A tryptophan sits on a helix of the target, a MarR family transcriptional regulator from Pseudomonadota, offering a broad aromatic ring in a site otherwise rich in arginines. The starting binder meets this site with a helix and the edge of a sheet.

Target sequence: MKIQRLNRDITQLRRQLMDASRRLRNEATADDRSWARLLVLGAIDRHVESATPSVLAADEGMRSSNLAAALRSLEARKLIVRTPDTKDRRKVRLRLSPAGRRFLDDSRARGERWLTEAMDACLTASERSDLIKAGALLDRITAYSKVAMPRSRKS

Starting binder: MSVEIEIDDDEGEVTLRTPDATFYFTYDDNGFLDLQSFETDSDDMDSVFDGLDEAMPELKERVKEELRRRRQ

The two are predicted to dock like this:
């Protein structure tokens, strides 16, 4: 039945996306260094301009009783900086320092090298092109919001 | 360093306990891991983080061994 096949296709796609993301992260940490530090730095980077300890705890599932201690450790290593929130001076915003940015970007570059090598080894040129084009579809769906839709956006 | 590794096959989860902390992972059928969160009472987070990194090769091998065992 078409509905059952669509449901199985969606289940498979979810698993494929999760597996690919996990593999990229594993290749990014291939030297088995800095697993927890990269976890925290990556979380800060995903919350550009809004990374506060409370946002990290809520949105990233970082409910460790020692999140504050982890952030102090990263700050002492000069991988992050704290700045006062312009709207509420009792809050601080977290940002990557230039060194923290370099550290995270180097890790991501390792994952991207693996991805390039894997695509070259496993895909034809046409398949590689199709996968790259599909990335734009992923961008569109990850931007989806379930808020009320006063008007639709045409692509 | 002495670690405890507990694998939950039904949920694709593995827990790593070091002397300083507990780390929670998921894993997939290919043996790749994803660190979800951690808990610690230690104030020395450099030791906590370095302890995780030291244990990772053993954790990876243990998950691979479990996956091979399940396929038999």
């Amino acid at each position: 039945m078409k509905i059952q096949r669509l449901n199985r296709d969606i289940t498979q796609l979810r698993r494929q996306l999760m597996d690919a993301s996990r593999r990229l992260r594993n290749e990014a940490t291939a030297d088995d260094r800095s697993w927890a530090r990269l976890l925290v730095l990556g979380a800060i980077d995903r919350h550009v301009e809004s990374a506060t300890p409370s946002v990290l705890a809520a949105d990233e599932g970082m409910r460790s009783s020692n999140l504050a201690a982890a952030l102090r450790s990263l700050e002492a290593r000069k991988l992050i900086v704290r700045t006062p929130d312009t709207k509420d001076r009792r809050k601080v915003r977290l940002r990557l320092s230039p060194a923290g940015r370099r550290f995270l970007d180097d890790s991501r570059a390792r994952g991207e090298r693996w991805l390039t090598e894997a695509m070259d080894a496993c895909l034809t040129a046409s398949e590689r092109s199709d996968l790259i084009k599909a990335g734009a579809l992923l961008d569109r769906i990850t931007a989806y919001s379930k808020v009320a839709m006063p008007r639709s956006r045409k692509s | 360093m002495s670690v405890e590794i507990e694998i939950d096959d039904d949920e694709g989860e593995v827990t790593l306990r070091t002397p300083d902390a507990t780390f929670y992972f998921t894993y997939d059928d290919n043996g790749f891991l994803d660190l979800q969160s951690f808990e610690t009472d230690s104030d020395d987070m450099d030791s906590v983080f370095d302890g995780l990194d030291e244990a990772m090769p053993e954790l990876k091998e243990r998950v691979k061994e479990e996956l091979r065992r399940r396929r038999q």

All structures and binding effects here are computed estimates that only experiments could confirm. Each mutant is made from, and compared with, the best design so far, called the baseline. Replacements are always in the binder.

Q: What does Met56Asn + Pro57His do in the binder's helix?

A: The mutant is predicted to bind far more weakly. Both original residues rest against target Asp32, and Met56 also covers target Trp35. The mutant has no reliable modelled placement, so lost nonpolar cover is only a possible cause, and neither replacement can be singled out.

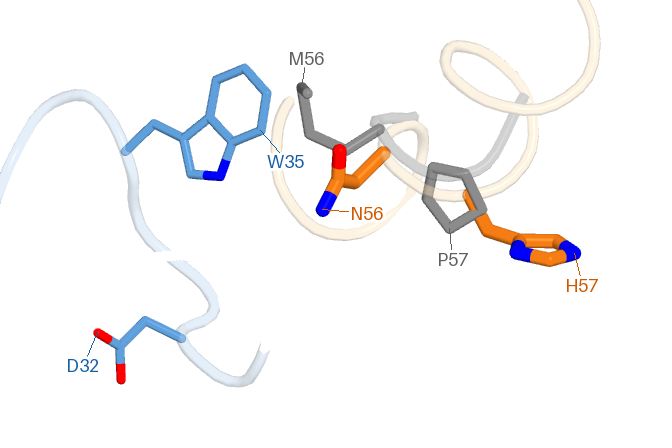
Met56Asn + Pro57His near target Asp32 and Trp35, with old side chains gray, new ones orange and target residues blue. Only one of the repeated predictions is pictured each time, with dashes for its possible hydrogen bonds; the text counts only contacts that most of the models share.

Q: How does Asp46Asn + Phe49Val fare, earlier in that helix?

A: It comes out far behind in the prediction. Binder Asp46 forms salt bridges with target Arg37 and Arg77 and a hydrogen bond to Ser73, while binder Phe49 lies against target Ala36, Arg37 and Ala70. The pair removes a charge and a ring together, and how the mutant docks is uncertain.

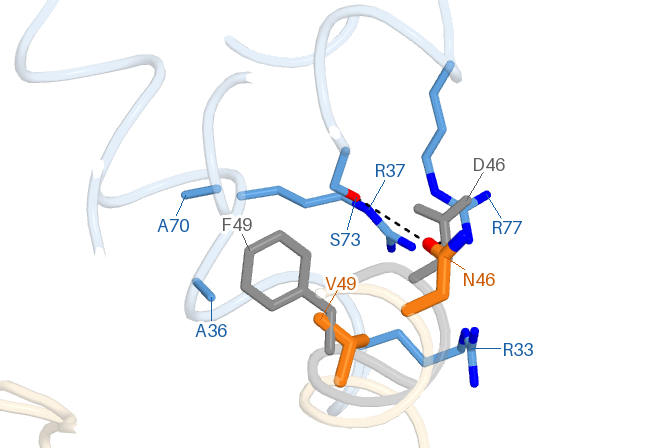
Asp46Asn + Phe49Val with target Ala36, Arg37, Ala70, Ser73 and Arg77.

Q: What follows from Glu39Asp in the binder's fourth strand?

A: The modelled interaction gets stronger, and this becomes the baseline. Glu39 has no lasting target contact, whereas Asp39 makes a salt bridge with target Arg63 and a hydrogen bond to Asn66. The charge is unchanged, so the shorter side chain probably positions it better.

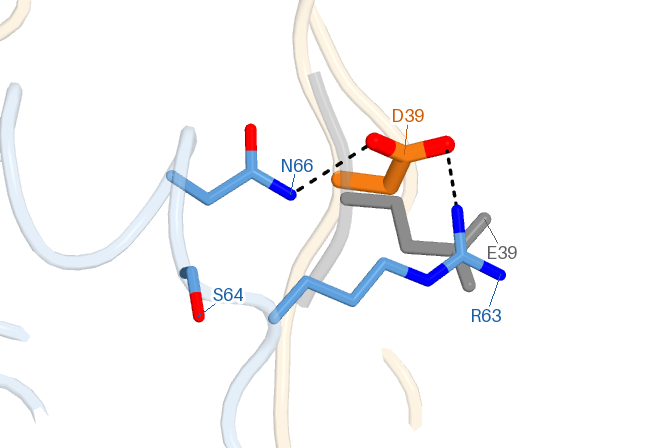
Glu39Asp beside target Arg63, Ser64 and Asn66.

Q: And Phe38Asn, next door?

A: The predicted effect is strongly negative. Binder Phe38 packs against target Asn66 and hydrogen-bonds to it through the backbone, while the new asparagine only grazes target Gly61 and Met62. Binder Asp39 also loses its hydrogen bond, suggesting that the ring steadies this stretch.

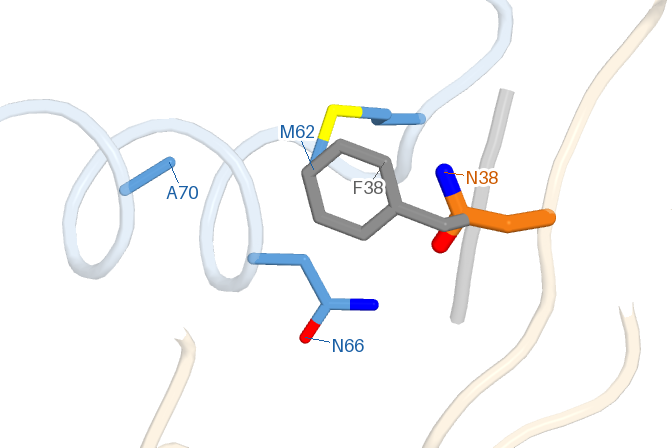
Phe38Asn with target Met62, Asn66 and Ala70.

Q: What happens with Leu33Asn, near the start of that strand?

A: Predicted binding is much weaker. Binder Leu33 makes a backbone hydrogen bond to target Asn26, which asparagine could in principle keep. With no dependable model of the complex, the contacts do not explain the loss.

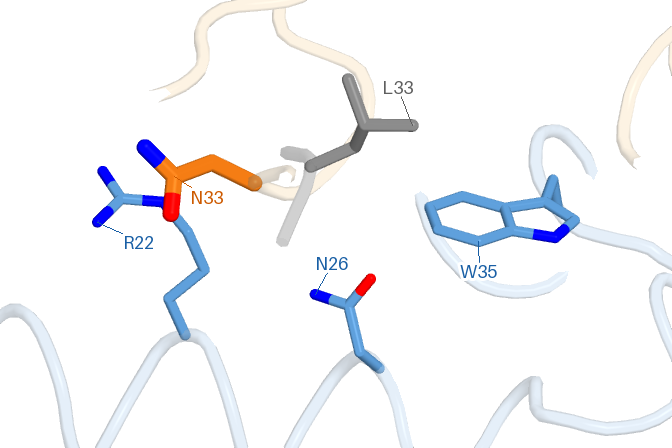
Leu33Asn, laid onto the earlier design's pose, with target Arg22, Asn26 and Trp35.

Q: Where does Leu52Glu, in the helix, leave the design?

A: Behind, in the prediction. Leu52 nestles against target Trp35 and Ala36. Glutamate keeps that contact and adds hydrogen bonds to target Ser34 and the neighbouring backbone. However, binder Asp53 loses its bond to the backbone of target Trp35, and binder Asp34 and Asp46 lose salt bridges to target Arg22 and Arg37, respectively. The new bonds apparently do not repay that disruption and the cost of enclosing a charge.

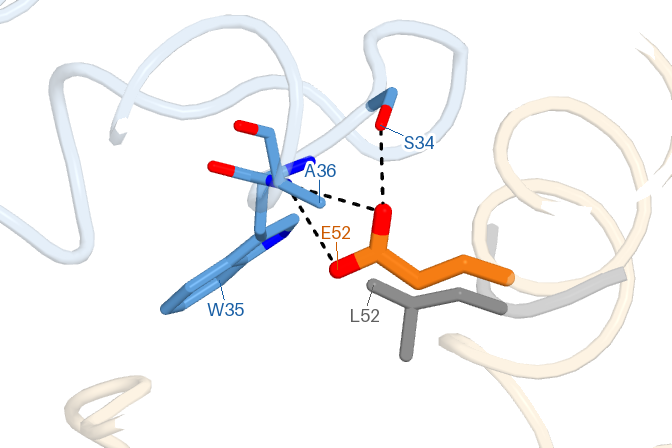
Leu52Glu against target Ser34, Trp35 and Ala36.

Q: What comes of Met45Arg + Met56Lys, both helical?

A: The modelled interaction gets much weaker. Met45 touches target Ala69, Ala70 and Ser73, but arginine keeps only Ala70. Lys56 gains a salt bridge to target Asp32 while giving up the methionine's packing on Trp35. Reduced packing and extra positive charge near an arginine-rich surface could both contribute.

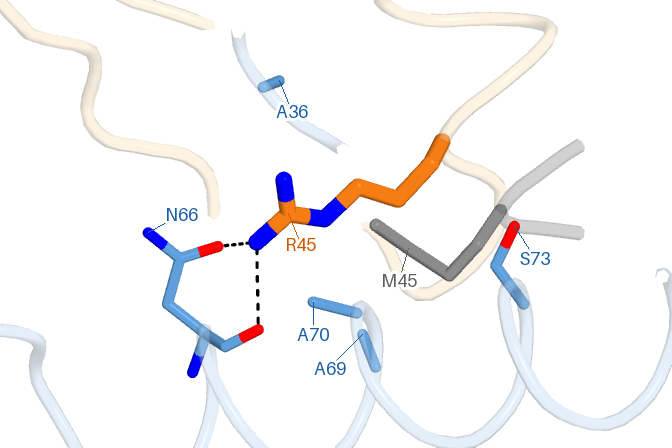
Met45Arg with target Asn66, Ala69, Ala70 and Ser73.

Q: How about Asp53Phe, in the same helix?

A: This mutant is expected to bind far more weakly. Asp53 hydrogen-bonds to the backbone of target Ser34 and Trp35. Phenylalanine still touches target Asp32 and Arg33, but its ring cannot make those bonds. Binder Phe25 also loses contact with target Trp35, so the aspartate may help align the surrounding packing.

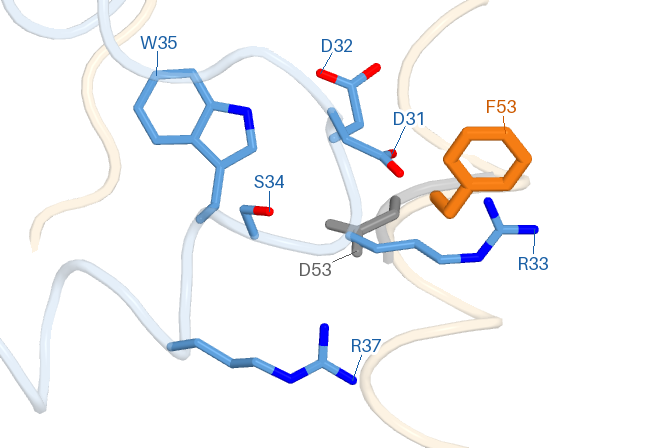
Asp53Phe with target Asp32, Arg33, Ser34 and Trp35.

Q: What is the effect of Asp46Gly in the helix?

A: It is strongly negative in the prediction. The salt bridges to target Arg37 and Arg77 and the hydrogen bond to Ser73 disappear, leaving glycine scarcely in contact. This single replacement points to the aspartate side chain as important, although glycine may also loosen the helix.

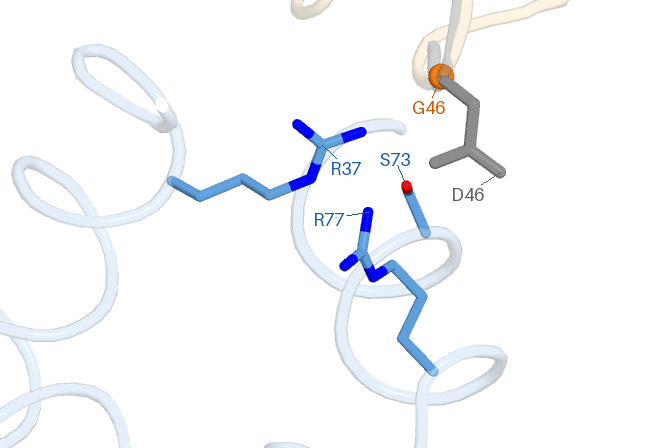
Asp46Gly facing target Arg37, Ser73 and Arg77.

Q: What does the helix replacement Leu52Phe bring?

A: Much weaker predicted binding. Like leucine, the ring contacts target Trp35 and Ala36, but binder Phe25 loses its packing on that tryptophan and binder Asp53 loses its bond to the tryptophan's backbone. Taken with the glutamate result, this suggests that the spot needs leucine's shape as well as its nonpolar character.

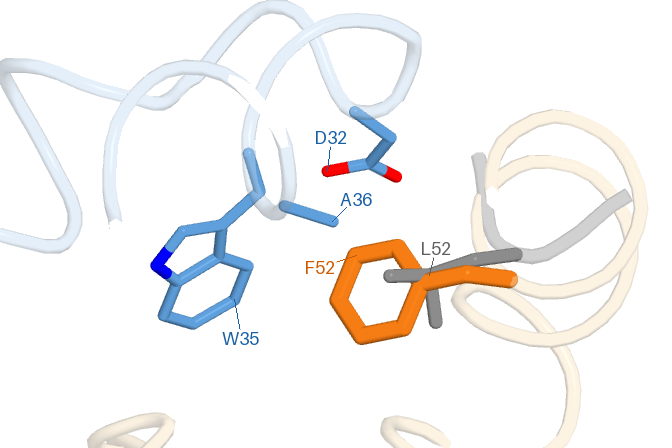
Leu52Phe with target Asp32, Trp35 and Ala36.

Q: How does Leu35Phe + Leu52Ile, spanning strand and helix, compare?

A: The pair falls far behind in the prediction. Binder Leu35 packs against target Trp35, Ala36 and Leu39, and phenylalanine lets go of Ala36. Binder Ile52 only brushes target Trp35 and Ala36, where leucine sits firmly. Both remain hydrophobic, so poorer fit is the likely cause, though their shares are unknown.

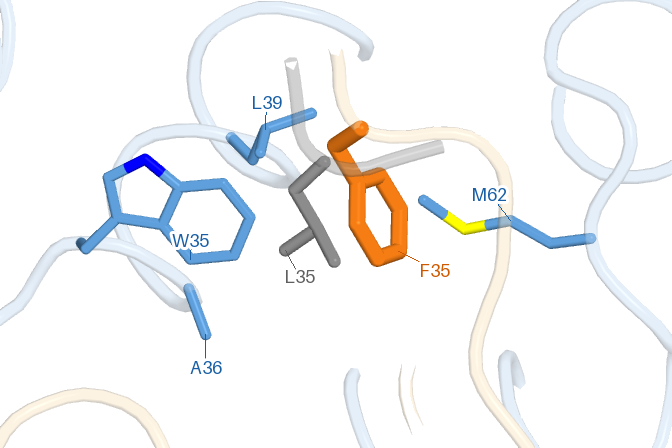
Leu35Phe with target Trp35, Ala36, Leu39 and Met62.

Q: What about Tyr27Val + Gln36Leu, in the third and fourth strands?

A: The mutant is predicted to bind more tightly, and both replacements are carried forward. Val27 just reaches target Arg22, where tyrosine has no steady contact, and Leu36 skims target Leu39 and Glu60 as glutamine does. Elsewhere, binder Thr26 gains a hydrogen bond to target Arg22, binder Thr40 a backbone bond to target Arg63, and binder Met45 contact with target Asn66. Binder Asp34 and Phe38 lose bonds to target Arg22 and Asn66, respectively. The benefit looks indirect, perhaps from a resettled sheet, and cannot be assigned to either replacement.

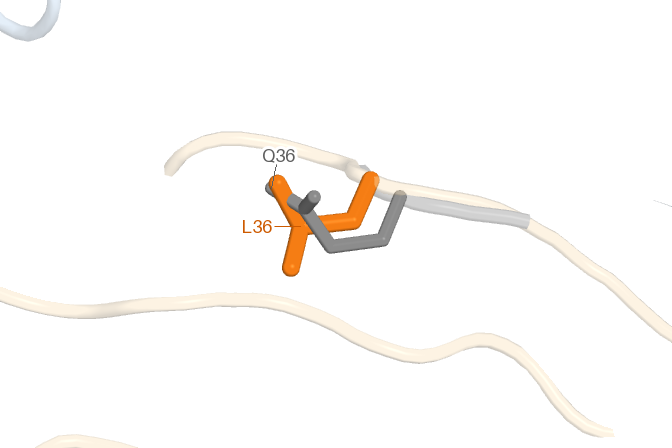
Gln36Leu, with no target residue close enough to be drawn.

Q: What happens with Asp46Tyr in the helix?

A: Modelled binding weakens sharply, and no trustworthy docking emerges. Tyrosine cannot reproduce the aspartate's salt bridges to target Arg37 and Arg77. Since both a tiny and a bulky neutral residue fare poorly here, the missing charge is the simplest shared explanation.

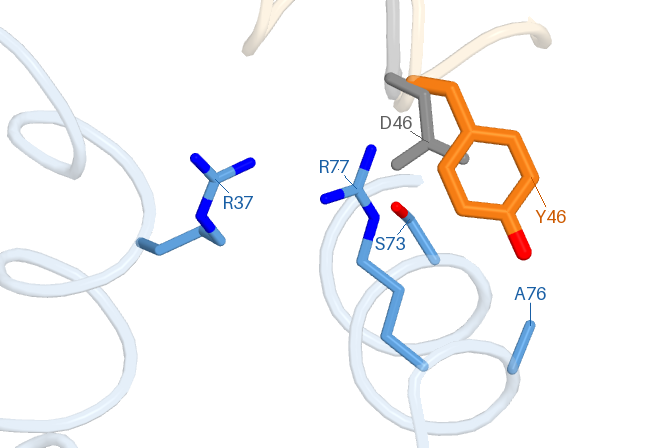
Asp46Tyr with target Arg37, Ser73 and Arg77.

Q: And Thr26Glu + Leu33Phe, in the sheet?

A: The predicted effect is negative. Glu26 turns threonine's hydrogen bond with target Arg22 into a salt bridge. Phe33 packs on target Trp35 and makes a backbone bond to target Asn26, both of which the leucine only grazes in this baseline. These contacts look favorable and leave the decline unexplained.

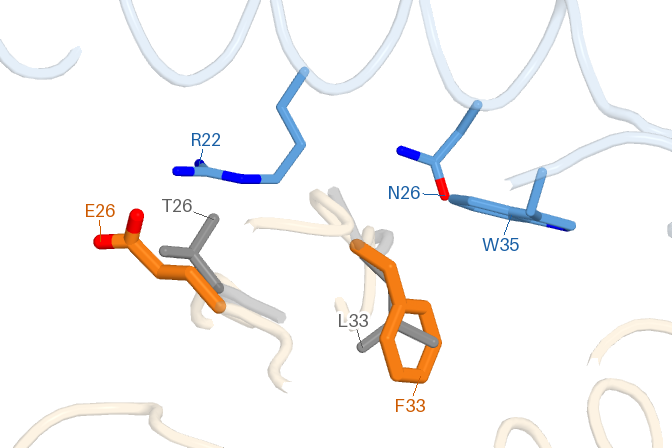
Thr26Glu + Leu33Phe with target Arg22, Asn26 and Trp35.

Q: What does Ile7Val + Arg17Tyr do in the first and second strands?

A: Predicted binding stays about the same, and the baseline stands. Neither position steadily touches the target before or after. Binder Asp10 and Glu11 pick up salt bridges to target Arg14 and Arg22, respectively, without evident benefit.

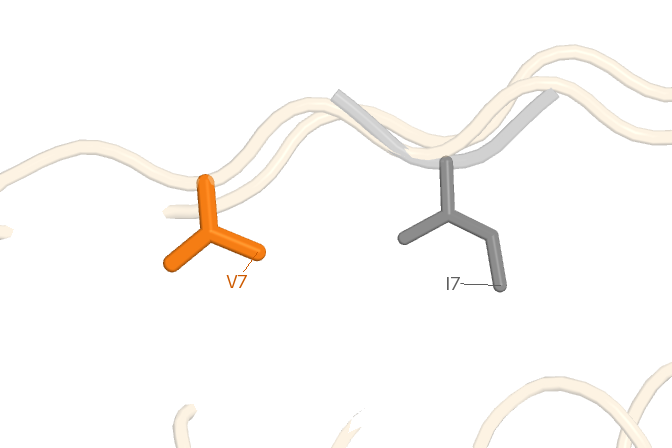
Ile7Val, with the old binder laid onto the new pose and no target residue near enough to draw.

Q: How does Asp29Glu + Lys60Tyr, in a loop and the helix, turn out?

A: The modelled interaction becomes far weaker. Binder Lys60 forms a salt bridge with target Asp32, which tyrosine trades for a hydrogen bond to target Asn26 and packing on Trp35. Binder Asp29 has no steady contact, but the longer glutamate approaches the like charge of target Asp19. The lost attraction, the new repulsion or both could be responsible.

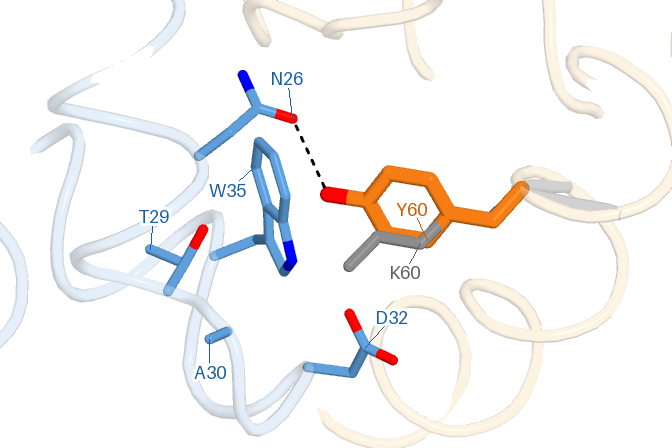
Lys60Tyr with target Asn26, Asp32 and Trp35.

Q: What follows from Asp46Met + Asp53Pro, both in the helix?

A: The mutant lands far behind in the prediction, with its position on the target unresolved. It removes the carboxylate that pairs with target Arg37 and Arg77 and the one that bonds to the backbone of target Ser34 and Trp35. Proline may also distort the helix.

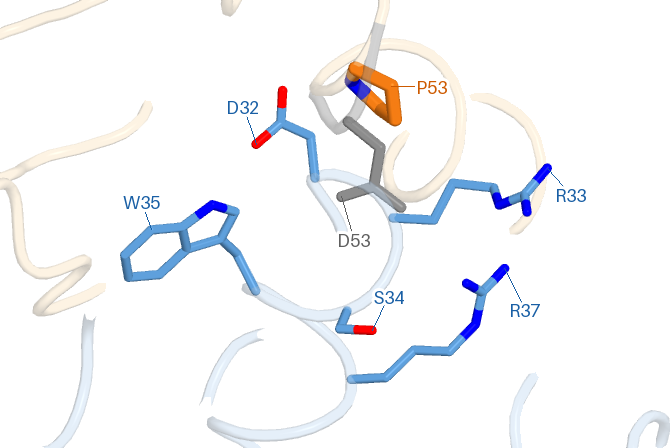
Asp53Pro with target Arg33, Ser34 and Trp35.

Q: What is the result of Ser37Thr + Arg70Lys, in the fourth strand and late in the helix?

A: It comes out ahead in the prediction and becomes the baseline. Threonine, like serine, lightly touches target Leu39, Glu60, Gly61 and Met62, and binder position 70 has no steady target contact either way. Binder Phe38 gains packing on target Asn66, while binder Asp39 loses its hydrogen bond there. Threonine's preference for strands may help, but the contacts show no clear cause and neither replacement is tested alone.

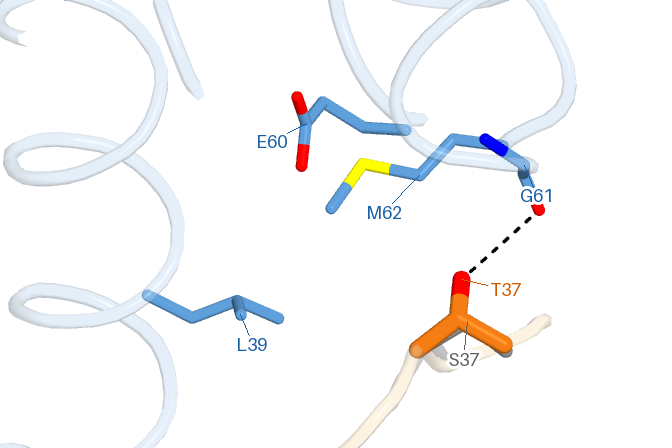
Ser37Thr near target Leu39, Glu60, Gly61 and Met62.

Q: What do the loop replacements Asp9Thr + Pro19Gly change?

A: Predicted binding is essentially unchanged, so they are not kept. Neither position makes a lasting target contact with its old or new residue, which fits the indifference.

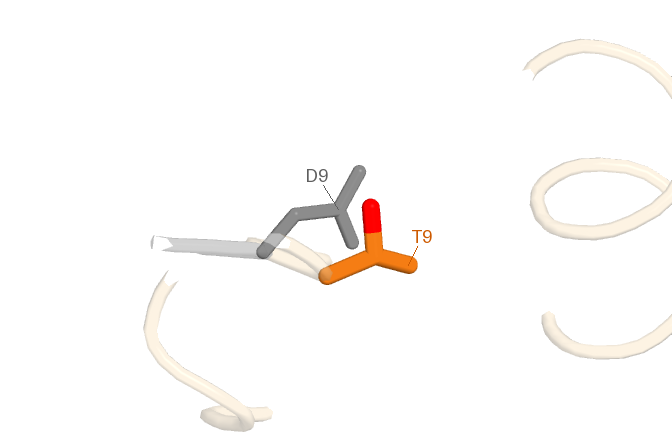
Asp9Thr, with no target residue close enough to appear.

The best design overall carries Tyr27Val + Gln36Leu + Ser37Thr + Glu39Asp + Arg70Lys. It is predicted to bind much more tightly than the start, with a confidently modelled interface.

Final binder: MSVEIEIDDDEGEVTLRTPDATFYFTVDDNGFLDLLTFDTDSDDMDSVFDGLDEAMPELKERVKEELRRKRQ

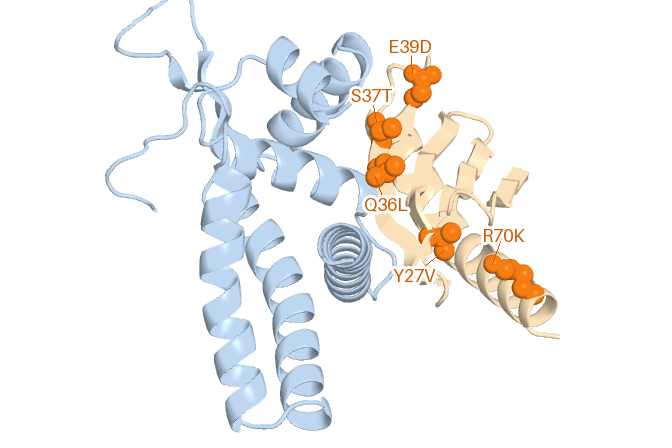
The whole final complex, with the target pale blue, the binder pale orange and side chains that differ from the start as orange spheres.

So what does this target want? The predictions favor closely fitted nonpolar side chains around target Trp35 and Ala36, supplied by binder Phe25, Leu35, Phe49, Leu52 and Met56. Binder Phe38 and Met45 extend the packing toward target Asn66 and Ala70, and binder Phe32 lies against target Arg22, Arg23 and Asn26. Single replacements support keeping Leu33, Phe38 and Leu52, while evidence for the others comes from paired replacements or contacts alone.

Around this packing, the predictions favor short acidic side chains: binder Asp46 for target Arg37 and Arg77, binder Asp39 for target Arg63, and binder Asp53 for the backbone of target Ser34 and Trp35. Binder Lys60 supplies the opposite charge for target Asp32.

They disfavor removing the carboxylates at binder positions 46 and 53, putting asparagine at 33 or 38, and changing the shape or charge of the leucine at 52. An added hydrogen bond or salt bridge is no guarantee of tighter predicted binding. The modelled gains come with replacements along the binder's sheet edge that leave the helix's contact residues in place.